Client: The target is a GIY-YIG nuclease family protein from Clostridium.

Target sequence: MNIKSYFFNVNTFTEKLIEENLSEFVEYSLEILPEFNGVYFIYKKDTEDLMFIGSTSGSGNLKNKLLESIMPEYVSETFKNKVMEDVFKTTSWVENEIGEENKNIEYIGKVIEYIKSNYKLKFLLLPNEVEENEVLLVEKACISLKKPIYNVP

Starting minibinder: EEEEEEEEELEEEVKKGLKALRAAIKIVRKNKEKYKDQISIIVLIFLAKLKSLYLTAKKNGIPVDEKEFQDIFKEIKSLL

Here is the predicted structure of the unmutated complex.
Amino acid sequence: MNIKSYFFNVNTFTEKLIEENLSEFVEYSLEILPEFNGVYFIYKKDTEDLMFIGSTSGSGNLKNKLLESIMPEYVSETFKNKVMEDVFKTTSWVENEIGEENKNIEYIGKVIEYIKSNYKLKFLLLPNEVEENEVLLVEKACISLKKPIYNVP
Amino acid sequence: EEEEEEEEELEEEVKKGLKALRAAIKIVRKNKEKYKDQISIIVLIFLAKLKSLYLTAKKNGIPVDEKEFQDIFKEIKSLL
């Protein structure tokens, strides 16, 4: 039995199980974001392309983690940076070149409104008893299998 | 730098991880009624652990017992 046959069977079964346990689509809204741990999947509303996969880490939960992408003070948040690069054609260097604090605030506000308006979510909720390193393993498996557009280096 | 000791440590780590995973599978199997409402998520976590150990071994040139990994996959699936 060869190694490629083993990986194909495991990957196929794992992907099916992920799909069976994903939530329905959820809007980017503070009121409905779950406070549980888990893996989040970010989709473009118009195409339903899978753009990004992330998870909770540390003492956070899904609600707190996703708030980082829509709050101005988290300027280095990974998903937000990918949106800036993809949609706004801005790199992290250009944030320093924009210069003025009020222009940076207005620009970040536009990025945040774009995120809220153009993306939607699905969740793979994990019990709170699941350790952080186990959540990260599930995230890595999801990224490996689904290959979200922004997670590919 | 000397990498022989690091490679042997990684091989032991992979072996310990497989042993721990199999032990965890047995515990869940013995207590299936207790875990029944979360069994799909538990299986997913076990699959992620198995894949991580396999990839760690392959990336670092550690010999892989393919039959052992196949057997563990079957054990995980049997929880469903």

Consultant: Every structure and every change in binding here is predicted, not measured.

Client: Is p.Ala48Arg with p.Tyr54His deleterious to binding?

Consultant: Yes, severely so in the prediction. In the starting design, our incumbent, Ala48 in helix 3 sits against the target's Leu137 and Val138, and Tyr54 against its Ile3, Tyr6 and Phe7. The mutant has no reliable bound pose. Arginine may crowd a greasy site, or histidine may cover less surface.

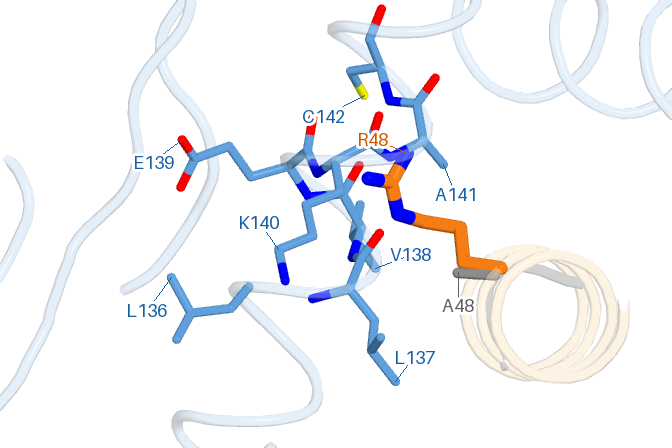
The p.Ala48Arg substitution, overlaid on the earlier pose near target Leu137 and Val138, with the old side chain gray, the new orange and target residues blue. In every panel, a dashed line is a polar contact in that particular model; the discussion ignores those that don't recur across predictions.

Client: Does the binder bind better with p.Glu66Tyr and p.Phe73Met?

Consultant: No, it is predicted to bind far worse. In helix 4, Glu66 meets the target's Ile3, and Phe73 its Asn9, Val10 and Phe13. The mutant cannot be placed confidently. Flexible methionine may replace a flat ring poorly, though the bulky tyrosine could also be responsible.

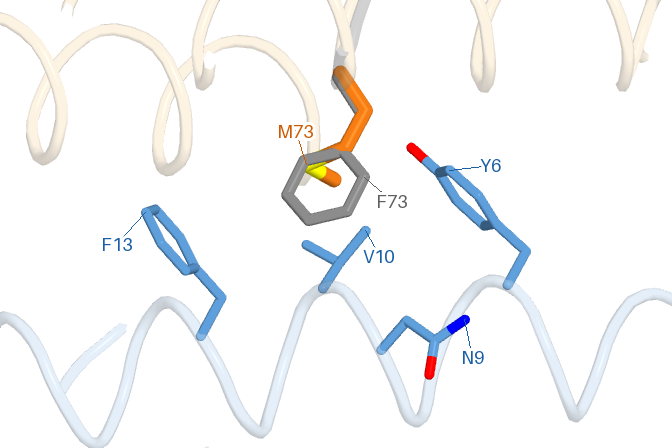
The p.Phe73Met substitution, overlaid on the earlier pose near target Val10 and Phe13.

Client: Good or bad for binding: p.Lys51Tyr with p.Lys77Gln?

Consultant: Good, as modelled, and this mutant becomes the incumbent. In helix 3, Lys51 hydrogen-bonds to the target's Asn11 and Ser144, whereas Tyr51 lies against Phe7, Ala141 and Ser144. Position 77 touches target Phe13 either way. Uncharged residues may suit these largely nonpolar surroundings, but neither substitution can be credited alone.

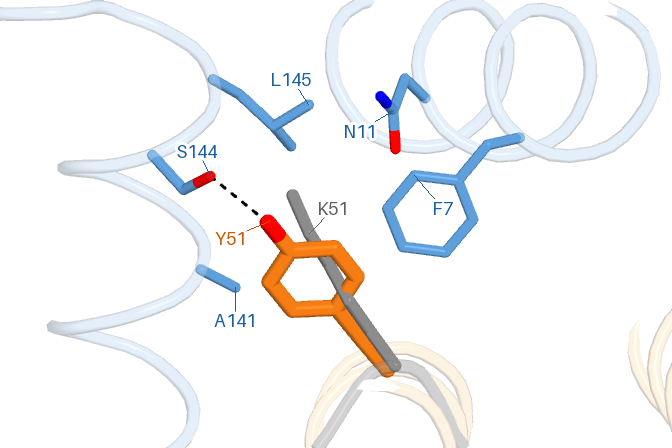
The p.Lys51Tyr substitution near target Phe7, Asn11, Ala141 and Ser144.

Client: How does the mutant with p.Leu47Asn and p.Phe73Tyr compare with the incumbent in affinity?

Consultant: Its predicted affinity falls far short. Leu47, in helix 3, rests on the target's Phe13 and Thr14, and Phe73 on its Val10 and Phe13. No dependable pose remains. Both substitutions bring polar groups to a mostly hydrophobic patch, where shedding water is probably costly.

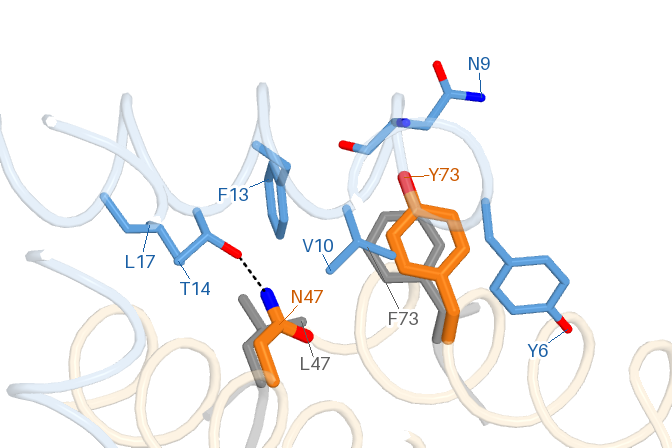
The p.Leu47Asn and p.Phe73Tyr substitutions near target Val10, Phe13 and Thr14.

Client: Choose one label for p.Leu44Phe: beneficial, detrimental or neutral.

Consultant: Detrimental, and strongly so in the prediction. Leu44, in helix 3, nestles among the target's Leu17, Ile18, Leu124 and Val138. With phenylalanine, the complex has no convincing arrangement. Both side chains are hydrophobic, so the likely trouble is a large, rigid ring in a pocket that fits leucine.

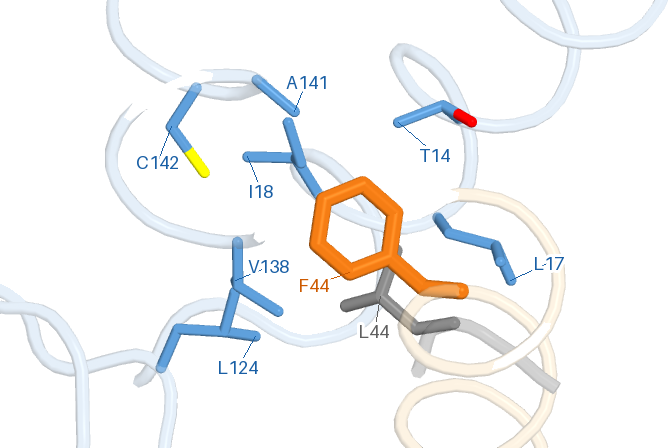
The p.Leu44Phe substitution near target Leu17, Ile18, Leu124 and Val138.

Client: What do p.Ala48Trp and p.Phe69Ile do to affinity?

Consultant: They sharply reduce the predicted affinity. Ala48 lies close to the target's Leu137 and Val138, while Phe69, in helix 4, meets its Tyr6. The mutant's pose is uncertain. Like arginine, tryptophan may be too big for position 48, although this mutant also gives up an aromatic pairing.

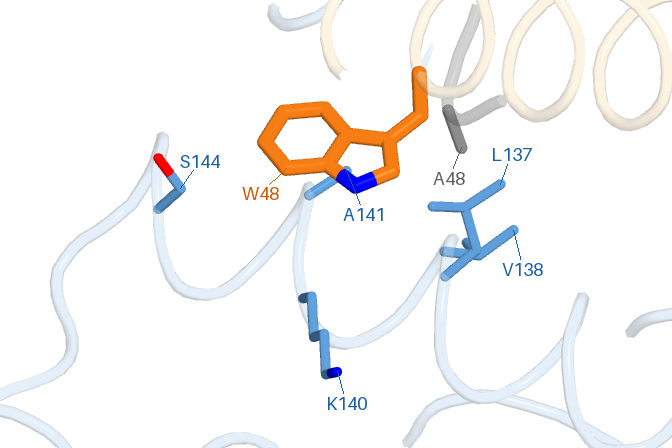
The p.Ala48Trp substitution near target Leu137, Val138 and Ala141.

Client: Is p.Lys49Asn deleterious to binding?

Consultant: Yes, it is predicted to be highly deleterious. Lys49, in helix 3, leans on the target's Glu134 and forms a salt bridge with it. The mutant yields no trustworthy pose. Asparagine is shorter and uncharged, so losing that bridge is a plausible cause.

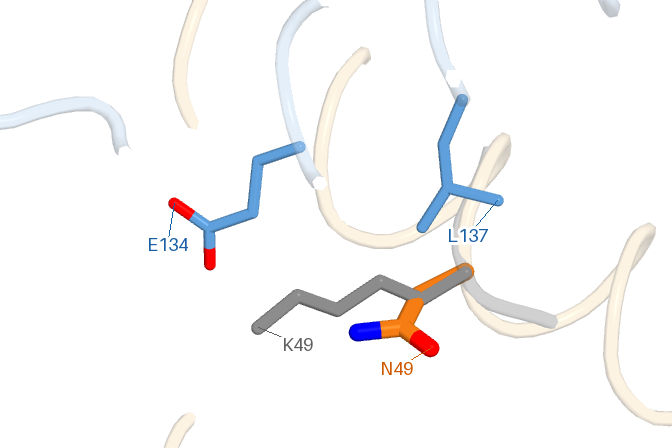
The p.Lys49Asn substitution near target Glu134 and Leu137.

Client: Does the binder bind better with p.Leu55Asp?

Consultant: Yes, far better by prediction, and this is the new incumbent. Neither leucine nor aspartate at this helix 3 position makes a lasting contact with the target, so the contacts do not explain the gain. An effect on the binder's charge or conformation is only a guess.

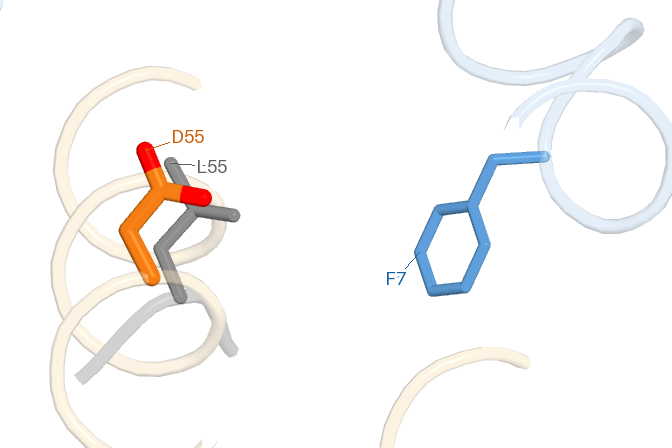
The p.Leu55Asp substitution, with target Phe7.

Client: Good or bad for binding: p.Leu47Phe?

Consultant: Very bad, according to the prediction. Phe47 keeps leucine's contacts with the target's Phe13 and Thr14 and adds Leu17, but the binder's Ile45 loses touch with target Glu134. The larger ring may nudge helix 3 out of place, so an extra contact need not mean a better fit.

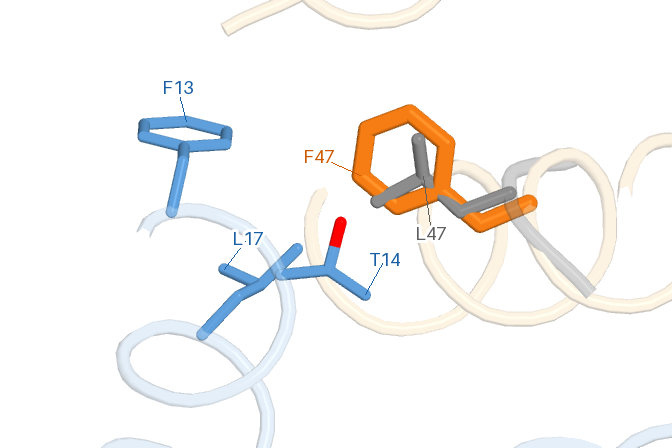
The p.Leu47Phe substitution near target Phe13, Thr14 and Leu17.

Client: How does the mutant with p.Glu66Val and p.Gln70Ala compare with the incumbent?

Consultant: It outperforms the incumbent in predicted affinity and takes its place. In helix 4, Glu66 only grazes the target's Ile3 and Phe7, whereas Val66 settles against Ile3. Gln70 brushes target Tyr6, and Ala70 brushes Met1 and Tyr6. The binder's Tyr51 and Tyr54 also gain contact with target Ala141 and Ile3, respectively. Smaller nonpolar side chains may allow closer seating, though their separate contributions are unknown.

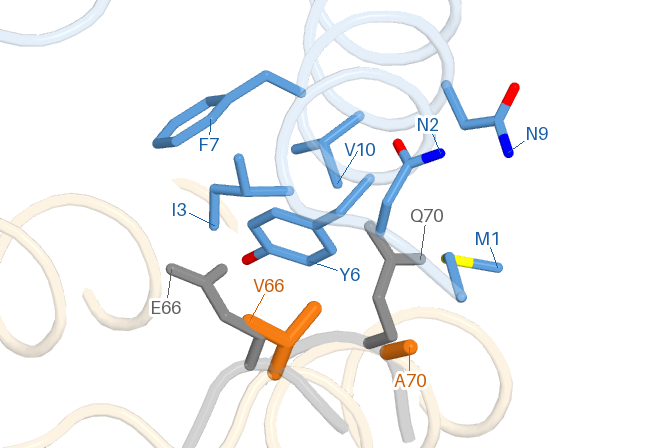
The p.Glu66Val and p.Gln70Ala substitutions near target Met1, Ile3, Tyr6 and Phe7.

Client: Beneficial, detrimental or neutral: p.Tyr51Met?

Consultant: Neutral, as computed, so Tyr51 stays. In the incumbent it touches the target's Val10, Thr14, Ala141 and Leu145 and hydrogen-bonds to Asn11. Methionine keeps Val10, Ala141 and Leu145, while the binder's Ser52 loses contact with target Leu137. The ring and its hydrogen bond appear dispensable.

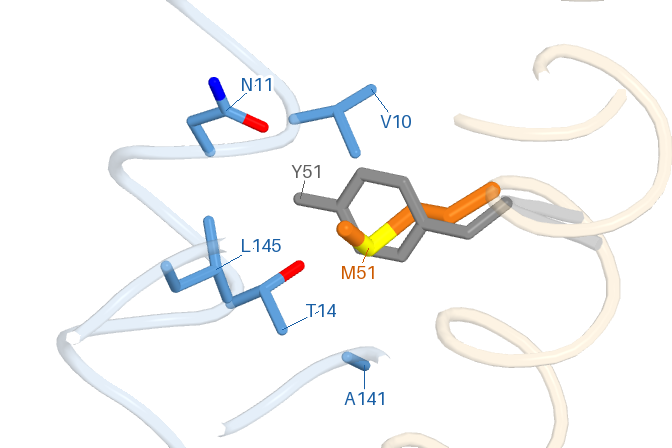
The p.Tyr51Met substitution near target Val10, Asn11, Thr14, Ala141 and Leu145.

Client: What do p.Ser40Pro and p.Gln77Phe do to affinity?

Consultant: They are predicted to reduce it greatly. Either residue at 40 skims the target's Leu17 and Asn21, and either at 77 meets its Phe13. Binder Tyr51 gains a hydrogen bond to target Thr14 but loses Ala141, and binder Phe73 loses Asn9. Proline may disturb helix 3, or the new ring may displace helix 4.

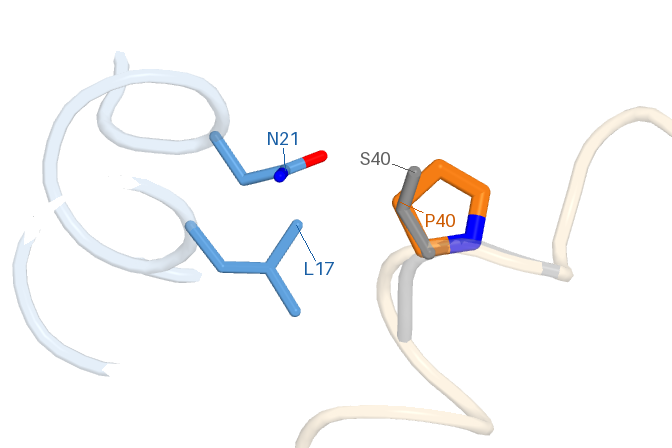
The p.Ser40Pro substitution near target Leu17 and Asn21.

Client: Is p.Val66Ala with p.Phe73His deleterious to binding?

Consultant: Yes, the predicted loss is large. Ala66 still reaches the target's Ile3, but His73 keeps only Val10, losing Asn9 and Phe13. The binder's Tyr51, Tyr54 and Phe69 also part from target Ala141, Ile3 and Tyr6, respectively. The smaller, more polar histidine may loosen this face, though alanine could share the blame.

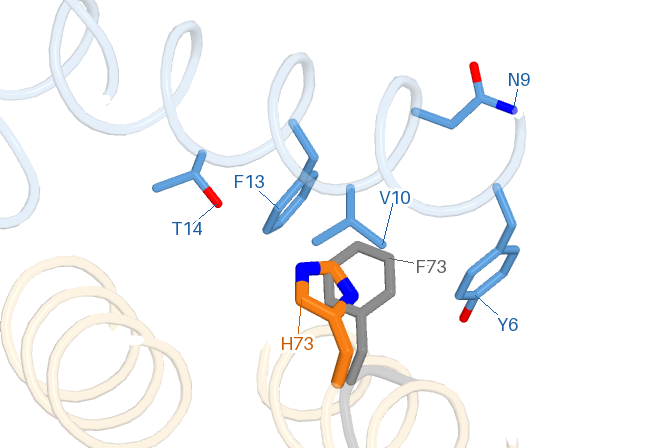
The p.Phe73His substitution near target Asn9, Val10 and Phe13.

Client: Does the binder bind better with p.Tyr51Gln?

Consultant: No, predicted binding is about the same, and the incumbent stands. Glutamine gives up tyrosine's packing and its hydrogen bond to the target's Asn11, merely grazing Phe7. Those contacts therefore seem to contribute little. The earlier gain may owe more to removing lysine, at 51 or 77, than to adding tyrosine.

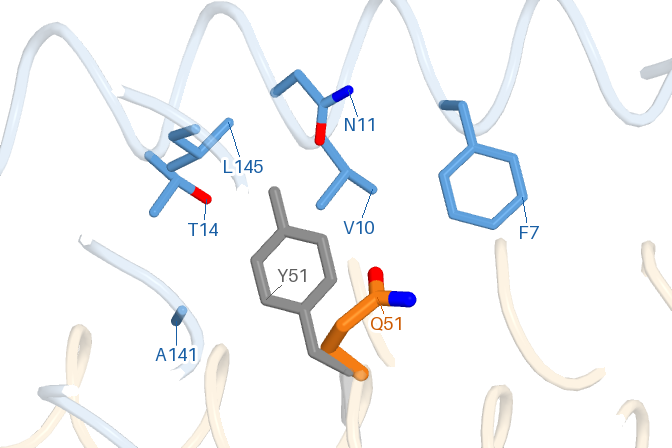
The p.Tyr51Gln substitution near target Phe7, Val10, Asn11 and Ala141.

Client: Good or bad for binding: p.Ser52Leu with p.Ala70Val?

Consultant: Bad, by a wide predicted margin. Ser52, in helix 3, sits against the target's Leu137, and Ala70 lightly touches its Met1 and Tyr6. The mutant finds no credible pose. Leucine may crowd Leu137, or valine, which favors helices less than alanine does, may unsettle helix 4.

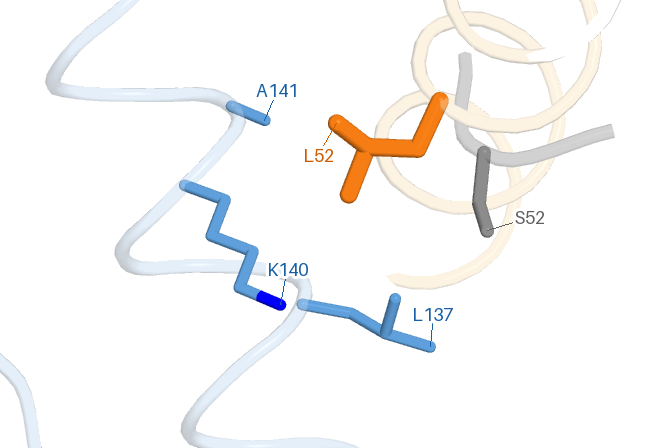
The p.Ser52Leu substitution near target Leu137, Lys140 and Ala141.

Client: How does the p.Ser52Pro mutant compare with the incumbent?

Consultant: It falls short in predicted affinity. Proline weakens the contact with the target's Leu137 to a faint touch, although binder Tyr51 gains a hydrogen bond to target Thr14. Lacking a backbone amide hydrogen, proline probably strains helix 3.

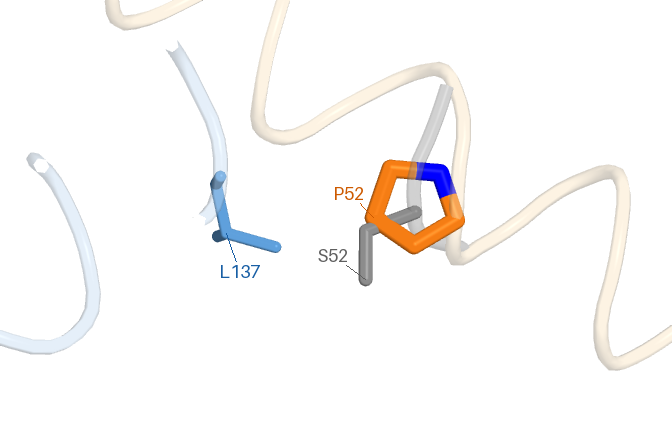
The p.Ser52Pro substitution near target Leu137.

Client: Which design is best overall?

Consultant: The incumbent, carrying p.Lys51Tyr, p.Leu55Asp, p.Glu66Val, p.Gln70Ala and p.Lys77Gln. It has a confidently modelled interface and is predicted to bind far better than the starting design.

Its sequence: EEEEEEEEELEEEVKKGLKALRAAIKIVRKNKEKYKDQISIIVLIFLAKLYSLYDTAKKNGIPVDVKEFADIFKEIQSLL

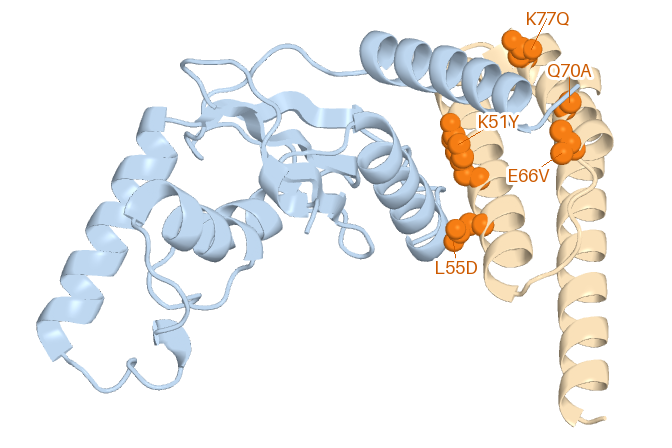
The whole final complex, with the target pale blue, the binder pale orange and the substituted side chains as orange spheres.

Client: What does this target want from a binder?

Consultant: The predictions favor closely fitted hydrophobic side chains on helices 3 and 4. The binder's Leu44 suits the target's pocket of Leu17, Ile18, Leu124 and Val138, and Leu47 suits its Phe13 and Thr14; phenylalanine is disfavored at both. Lys49 supplies a positive charge opposite target Glu134. Binder Ile41, Val43, Ile45 and Leu80 extend the packing, but are untested.

Evidence from paired substitutions is less certain. It favors small binder residues at 48 and 52 beside target Leu137, phenylalanine at 73 against Val10 and Phe13, and aromatics at 54 and 69 near the target's N-terminus. Val66 with Ala70 is also favored, as is Gln77 together with Tyr51.

Binder position 51 tolerates tyrosine, methionine or glutamine, and aspartate is strongly favored over leucine at 55 despite making no stable contact. The predictions argue against extra bulk at snug sites, polar groups on the patch around target Phe13, proline in helix 3, and losing the salt bridge.